# Mutating a minibinder against a DUF3006 protein

The target, a DUF3006 domain-containing protein from Eubacteriales: MSVSLVFVNNKIEFRYVSDQNKIFIFDLKNDKALPTYLLPAKSTELDKSTFIDICLNIRKQIDKGRHTLKQSKDTI

The 72-residue starting binder: NKYIRETLEVVIRRELDENGNPYLGVQFTITEEIIDEDEDEDEKMIFRVTFTVPDTLEGLREAIKMFPRMVQ

Predicted complex (target, then binder):
Amino acid sequence: MSVSLVFVNNKIEFRYVSDQNKIFIFDLKNDKALPTYLLPAKSTELDKSTFIDICLNIRKQIDKGRHTLKQSKDTI
Amino acid sequence: NKYIRETLEVVIRRELDENGNPYLGVQFTITEEIIDEDEDEDEKMIFRVTFTVPDTLEGLREAIKMFPRMVQ
């Protein structure tokens, strides 16, 4: 069974799909993708609280300018 | 001032398996919105979980198990 989790906070959208070990991040204000966050290879399923906690931590890095274009450009 | 809105959507979809054969899946989408009545869009948070189960009794049982895990 595949589970999709989405969290939206202040125009930043985080998407997770259980069969992928990463979180896709979209800047809804500028309509662009931000660098994907790679999850540690551990559980195949994130629960709600863990997913939101990770997203909020990433959000803090985005606010500090650490998880945006500062990490060099992503491939297409 | 603040409240939580929860929505459940159920959609029957025609899915394709690995061989391209169609089957019926039941897609559940649970959305939680934390709404601040003071129109602070920066504080608005949305959580959404989506999963699809087969159109079977076993699939329905799996869907029921997901509710307490993903709504809380």

The binder's third strand pairs with a target strand, hydrogen-bonding to the backbone of target Ser4, Val6 and Val8. Binder Phe47 lies between that strand and a target helix, against target Leu5, Lys48, Phe51 and Ile52. The binder's helix meets both nonpolar target Met1 and Val3 and acidic target Glu45.

Nothing here is measured in a lab: structures are predicted, and each effect is judged from a computed rating of the interface. Each mutant is made from and compared with the parent, the best design so far. Residues belong to the binder unless marked as the target's.

## Mutant 1

Problem: What does Glu62Gln/Arg69Glu do in the helix?

Solution: It scores level with the parent, which is kept. Reversing the charge at 69 removes a salt bridge to target Glu45, while position 62 still just brushes target Met1. The bridge seems dispensable here.

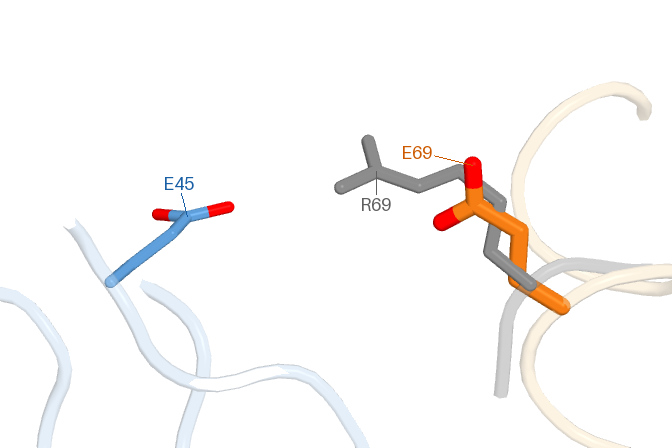
Arg69Glu beside target Glu45, with the old side chain gray, the new one orange and the target blue. Each close-up shows one of several predicted models, with close polar atoms joined by dashes; the text follows the consensus of the predictions, so the two can differ.

## Mutant 2

Problem: How does the helix mutation Lys65Arg fare?

Solution: Predicted binding is essentially unchanged, and the parent stays. Neither positively charged side chain holds a lasting contact with the target.

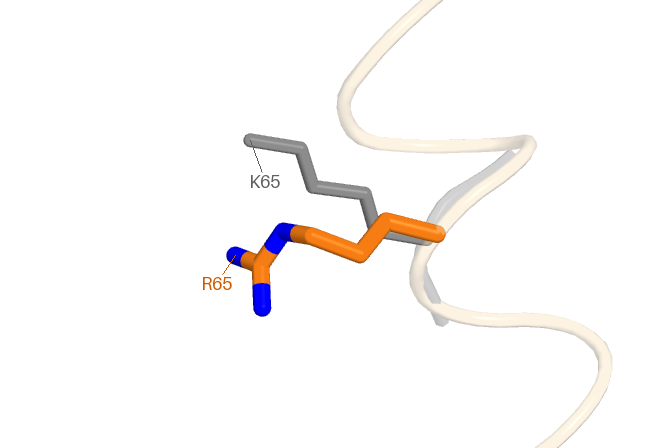
Lys65Arg, with no target residue near enough to draw.

## Mutant 3

Problem: Where does Phe47Tyr/Arg69Met/Gln72Phe rank?

Solution: It roughly ties with the parent and is set aside. Tyr47 preserves the aromatic ring and its packing partners. Met69 exchanges the salt bridge to target Glu45 for a backbone hydrogen bond with target Lys48, which terminal residue 72 still only grazes.

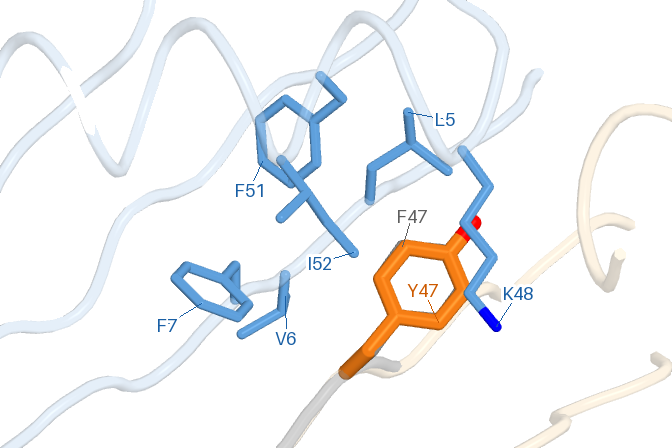
Phe47Tyr among target Leu5, Lys48, Phe51 and Ile52.

## Mutant 4

Problem: What follows from Lys44Glu/Phe47Tyr/Thr50Trp, in and just before the third strand?

Solution: This mutant is expected to be a weaker binder. Trp50 packs against target Ser2 and Ser4 and hydrogen-bonds to the latter, but backbone pairing with target Ser4 and Val8 is lost. Tyr47 keeps only target Lys48 and Ile52, and position 44 remains peripheral. Since Mutant 3 tolerates tyrosine, the bulky tryptophan may be disturbing the paired strands.

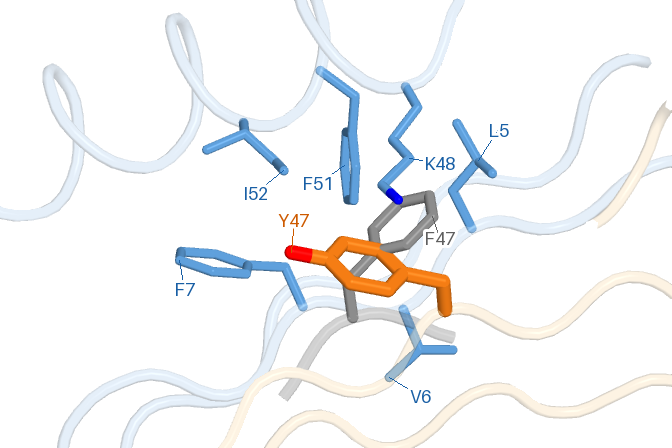
Phe47Tyr with target Leu5, Lys48, Phe51 and Ile52.

## Mutant 5

Problem: How does Phe51Met/Val53Phe/Arg69Asn compare?

Solution: It scores below the parent. On the third strand, Met51 keeps target Val3 but cedes target Met1 to Phe53, while Asn69 loses the salt bridge. Earlier mutants tolerate losing that bridge, so the relocated aromatic ring is a plausible cause.

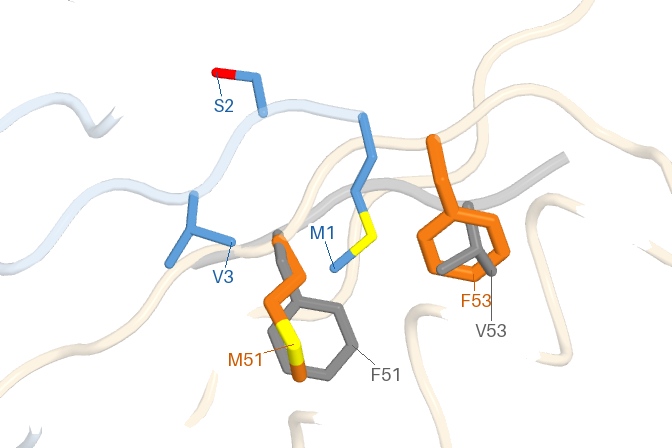
Phe51Met/Val53Phe near target Met1, Ser2 and Val3.

## Mutant 6

Problem: What is the effect of Met45Gln/Val49Ala/Lys65Arg?

Solution: A stronger binder is expected, and it becomes the parent. Gln45 still lies against target Phe7, and its amide adds a hydrogen bond to target Asn9. Further along the strand, the smaller Ala49 largely withdraws from target Leu5. Arg65 now forms a salt bridge with target Glu45, and Met66 and Arg69 gain contacts on the same loop. Lys65Arg alone is neutral, so the other mutations probably contribute, perhaps by letting the helix settle closer.

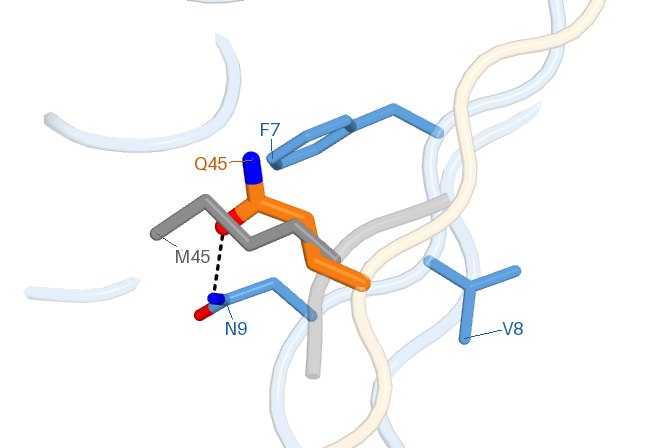
Met45Gln beside target Phe7, Val8 and Asn9.

## Mutant 7

Problem: How does the parent respond to Glu32Asp/Ile46Val/Arg69Pro?

Solution: The mutant scores far below it. Asp32, on the second strand, retains the salt bridge to target Lys48, but the shorter Val46 stops packing against target Val8. Pro69 loses arginine's contacts with target Glu45, Asp47 and Lys48, and neighboring helix contacts vanish too. Proline lacks a backbone NH and may distort the helix.

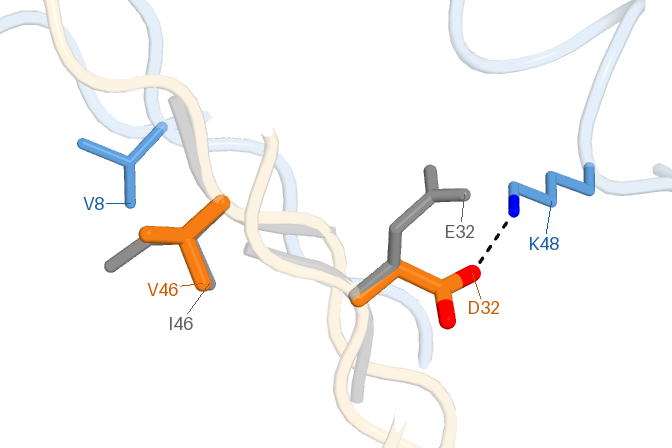
Glu32Asp/Ile46Val with target Val8 and Lys48.

## Mutant 8

Problem: What comes of Ile46Leu/Arg65Val/Arg69Lys?

Solution: The result is about even, so the parent remains. Leu46 preserves the contacts with target Val8, and Lys69 those with target Asp47 and Lys48. The helix lets go of target Glu45, a loss possibly offset by new backbone pairing between Thr52 and target Ser2.

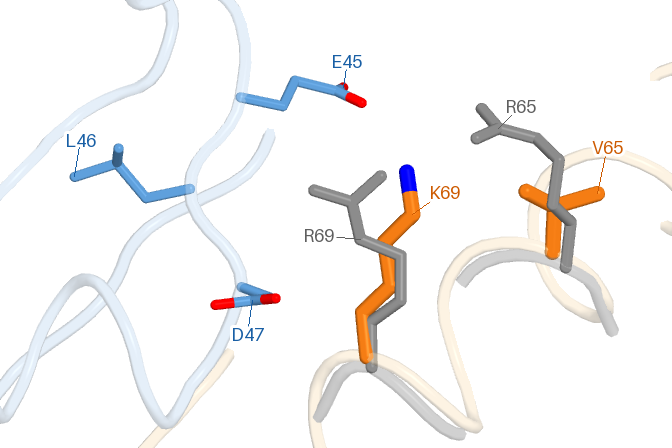
Arg65Val/Arg69Lys near target Glu45, Leu46 and Asp47.

## Mutant 9

Problem: What does the loop mutation Asp55Leu do?

Solution: It scores above the parent and is carried forward. Neither the acidic nor the nonpolar side chain steadily touches the target. Elsewhere, Phe51 loses target Met1 and Arg65 its salt bridge, so the contacts do not explain the gain.

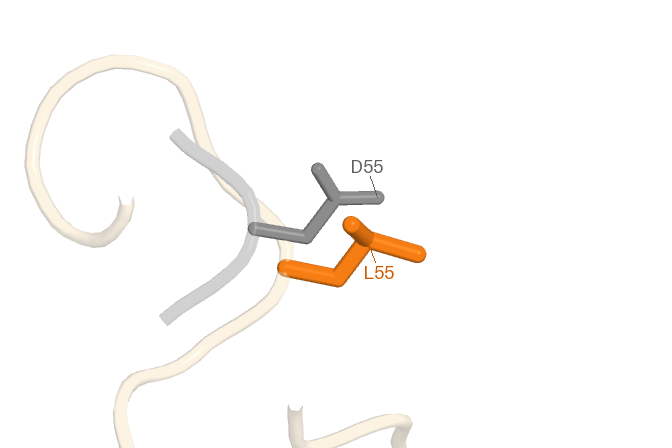
Asp55Leu, with no target residue within drawing range.

## Mutant 10

Problem: Where does Asp42Gln/Phe47Trp/Arg48Tyr rank?

Solution: Weaker binding is predicted. Trp47 keeps phenylalanine's partners, Tyr48 adds packing on target Val6 and a hydrogen bond to target Arg15, and loop residue 42 stays marginal. The larger ring at 47 may fit less comfortably, or Glu62, now close to target Glu45, may be repelled by it.

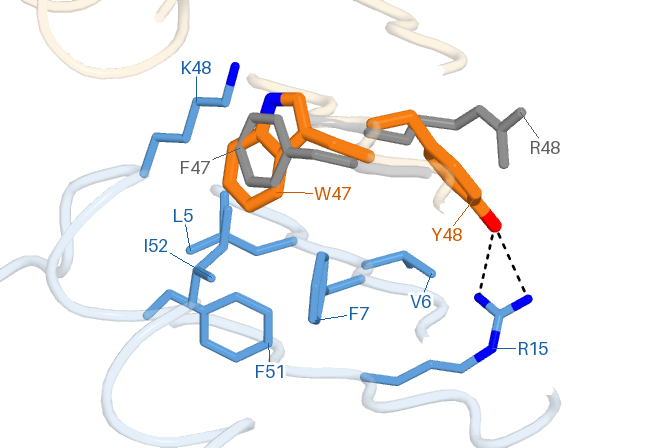
Phe47Trp/Arg48Tyr with target Leu5, Val6, Arg15, Lys48, Phe51 and Ile52.

## Mutant 11

Problem: What happens with Asp42Gln alone?

Solution: It scores on a par with the parent and is not adopted. Asp42 skims target Asn10 and Lys11, and Gln42 only the former. This points to positions 47 and 48 for the previous decline.

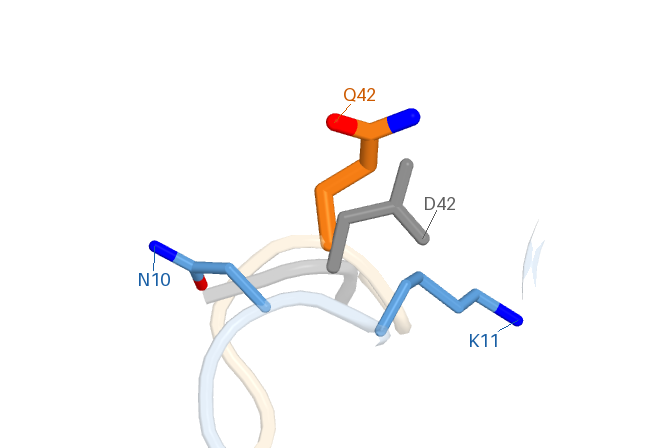
Asp42Gln beside target Asn10 and Lys11.

## Mutant 12

Problem: How does Phe51His/Glu62Val fare?

Solution: It is expected to be a much weaker binder. His51 still meets target Val3 and Val62 gains packing on target Met1, but Gln45 loses target Phe7 and Phe47 loses target Phe51. The more polar histidine may suit this nonpolar patch poorly, although neither mutation is tested alone.

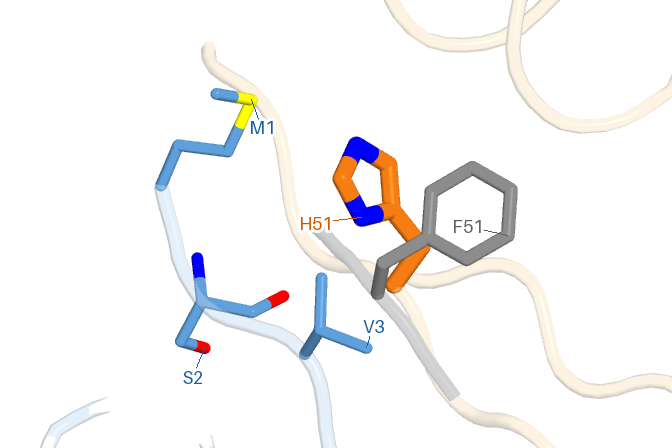
Phe51His near target Met1, Ser2 and Val3.

## Mutant 13

Problem: What is the effect of Phe47Leu?

Solution: The mutant falls far below the parent. Leu47 still reaches the target helix but contacts target Phe7 instead of target Leu5, and Arg69 loses its backbone bond to target Lys48. Hydrophobicity alone seems insufficient; this pocket probably prefers a broad, flat ring.

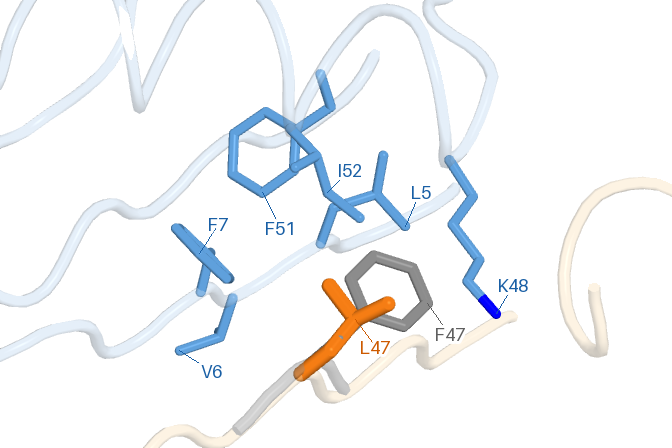
Phe47Leu among target Leu5, Phe7, Lys48, Phe51 and Ile52.

## Mutant 14

Problem: How does Asp42Asn compare?

Solution: Expected binding is similar, leaving the parent in place. Asn42 has no persistent target contact, again suggesting that the negative charge here matters little.

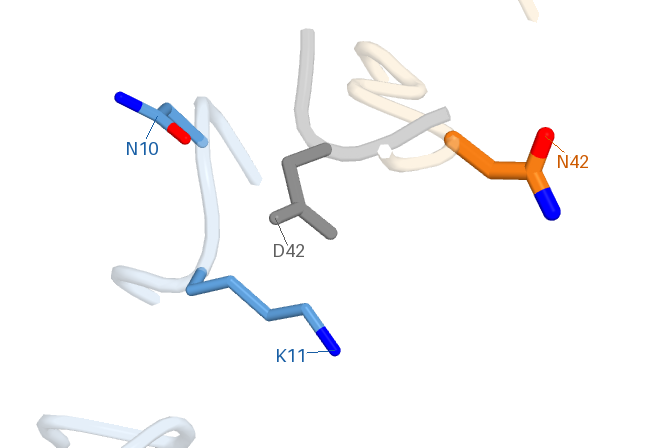
Asp42Asn with target Asn10 and Lys11.

## Mutant 15

Problem: What follows from Arg48Gly/Arg69Ala/Val71Glu?

Solution: This mutant scores below the parent. Gly48 maintains backbone pairing with target Val6, though its flexibility may loosen the strand. Ala69 gives up target Glu45 and Asp47 and, like Glu71, only grazes target Lys48. Removing either arginine could contribute, as could the added negative charge.

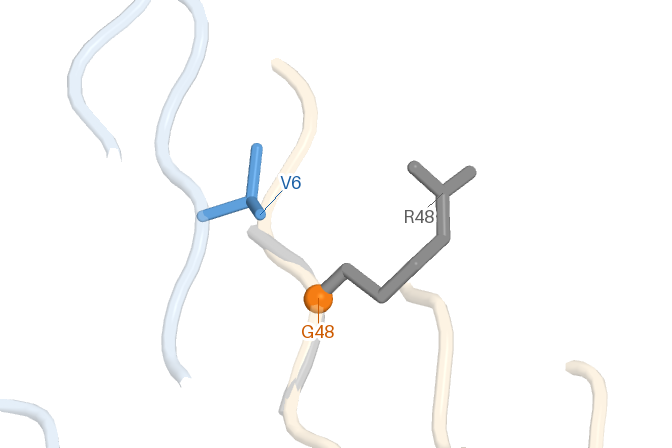
Arg48Gly opposite target Val6.

## Mutant 16

Problem: What comes of Phe47Tyr/Met66Ile?

Solution: It is expected to be a stronger binder and becomes the parent. Tyr47 retains the ring's packing partners. Branched Ile66 keeps target Met1 but releases target Val3 and Glu45, while Met70 shifts from target Leu5 to target Val3. Earlier mutants containing Tyr47 show no gain, so helix repacking may be responsible, or tyrosine may suit this parent better.

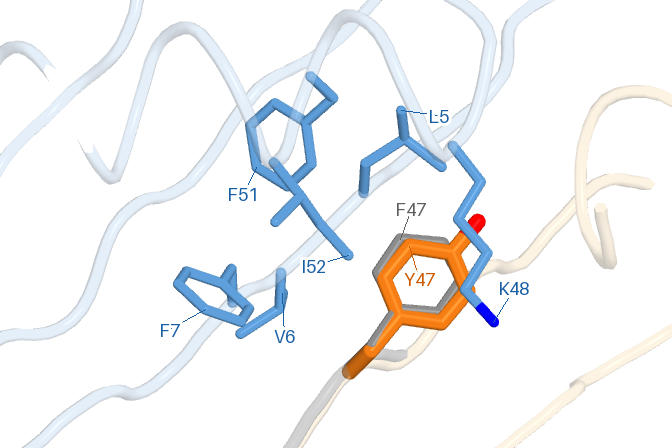
Phe47Tyr beside target Leu5, Lys48, Phe51 and Ile52.

## Mutant 17

Problem: What does Arg48Lys/Ala49Lys do on the third strand?

Solution: Much weaker binding is expected. Binder Lys48 preserves backbone pairing with target Val6, while Lys49 presses against target Val3 and Leu5. Gln45 loses its hydrogen bond to target Asn9, and Arg69 its bonds to target Glu45. A long, charged side chain among nonpolar neighbors is the likely difficulty.

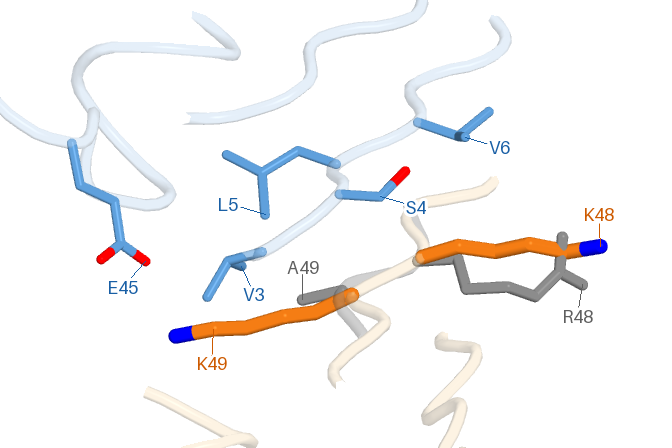
Arg48Lys/Ala49Lys with target Val3, Leu5, Val6 and Glu45.

## Mutant 18

Problem: Where does Asp42Gln/Ala49Thr/Arg65Tyr rank?

Solution: It scores far below the parent. Thr49 packs against target Leu5, which Tyr47 no longer does. Tyr65 forfeits the salt bridge to target Glu45, and Gln42 the packing on target Lys11, both present in this parent. Since other replacements at 42 and 65 are tolerated earlier, crowding by the branched, polar threonine is a reasonable guess.

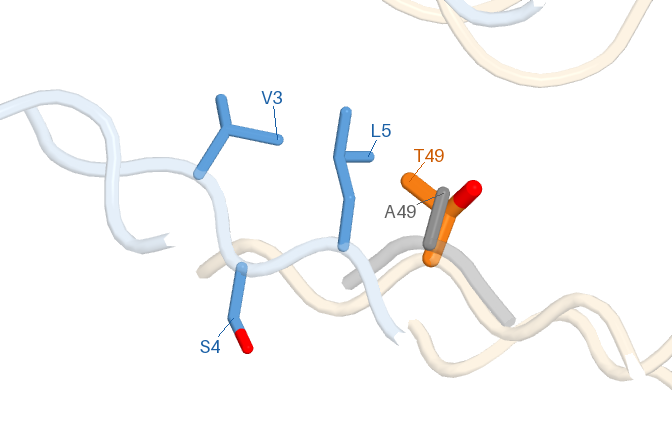
Ala49Thr near target Val3, Ser4 and Leu5.

## Mutant 19

Problem: How does Asp42Ala/Gln45Trp/Thr52Val fare?

Solution: The prediction is a much weaker binder. Trp45 packs against target Phe7 and Leu56 but loses the hydrogen bond to target Asn9. Ala42 leaves target Lys11, and position 52 remains at the fringe of target Met1 and Ser2. Extra bulk at 45 may be a poor substitute for the polar contact.

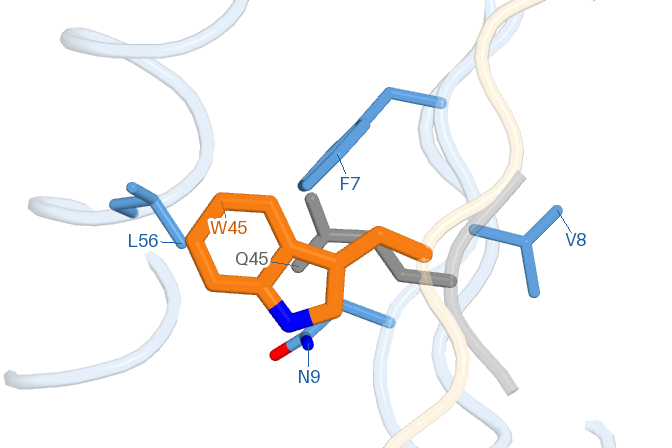
Gln45Trp among target Phe7, Val8, Asn9 and Leu56.

## What the target wants

The best design is Mutant 16, which carries Met45Gln/Phe47Tyr/Val49Ala/Asp55Leu/Lys65Arg/Met66Ile and scores far above the start, with a confidently predicted interface.

Its sequence: NKYIRETLEVVIRRELDENGNPYLGVQFTITEEIIDEDEDEDEKQIYRATFTVPLTLEGLREAIRIFPRMVQ

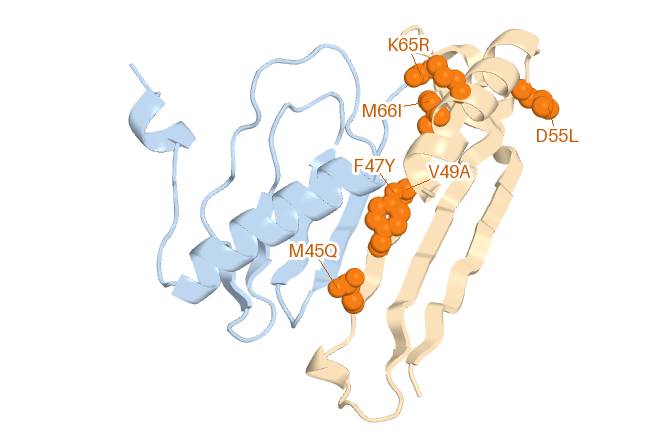
The final complex, with the target pale blue, the binder pale orange and side chains that differ from the start as orange spheres.

The predictions favor a strand whose residues 46, 48 and 50 pair with the backbone of target Val8, Val6 and Ser4. They favor phenylalanine or tyrosine at 47 and, on evidence from combined mutations, hydrogen-bonding glutamine at 45, isoleucine or leucine at 46, small alanine at 49 and phenylalanine at 51. In the helix, nonpolar residues at 66 and 70 cover target Met1 and Val3, while arginines at 65 and 69 face target Glu45, though their salt bridges appear replaceable. Leucine is preferred at 55 for reasons the contacts leave open.

The predictions argue against leucine at 47 and, less certainly, against tryptophan at 45, 47 or 50, lysine or threonine at 49, histidine or methionine at 51, glycine at 48 and proline at 69.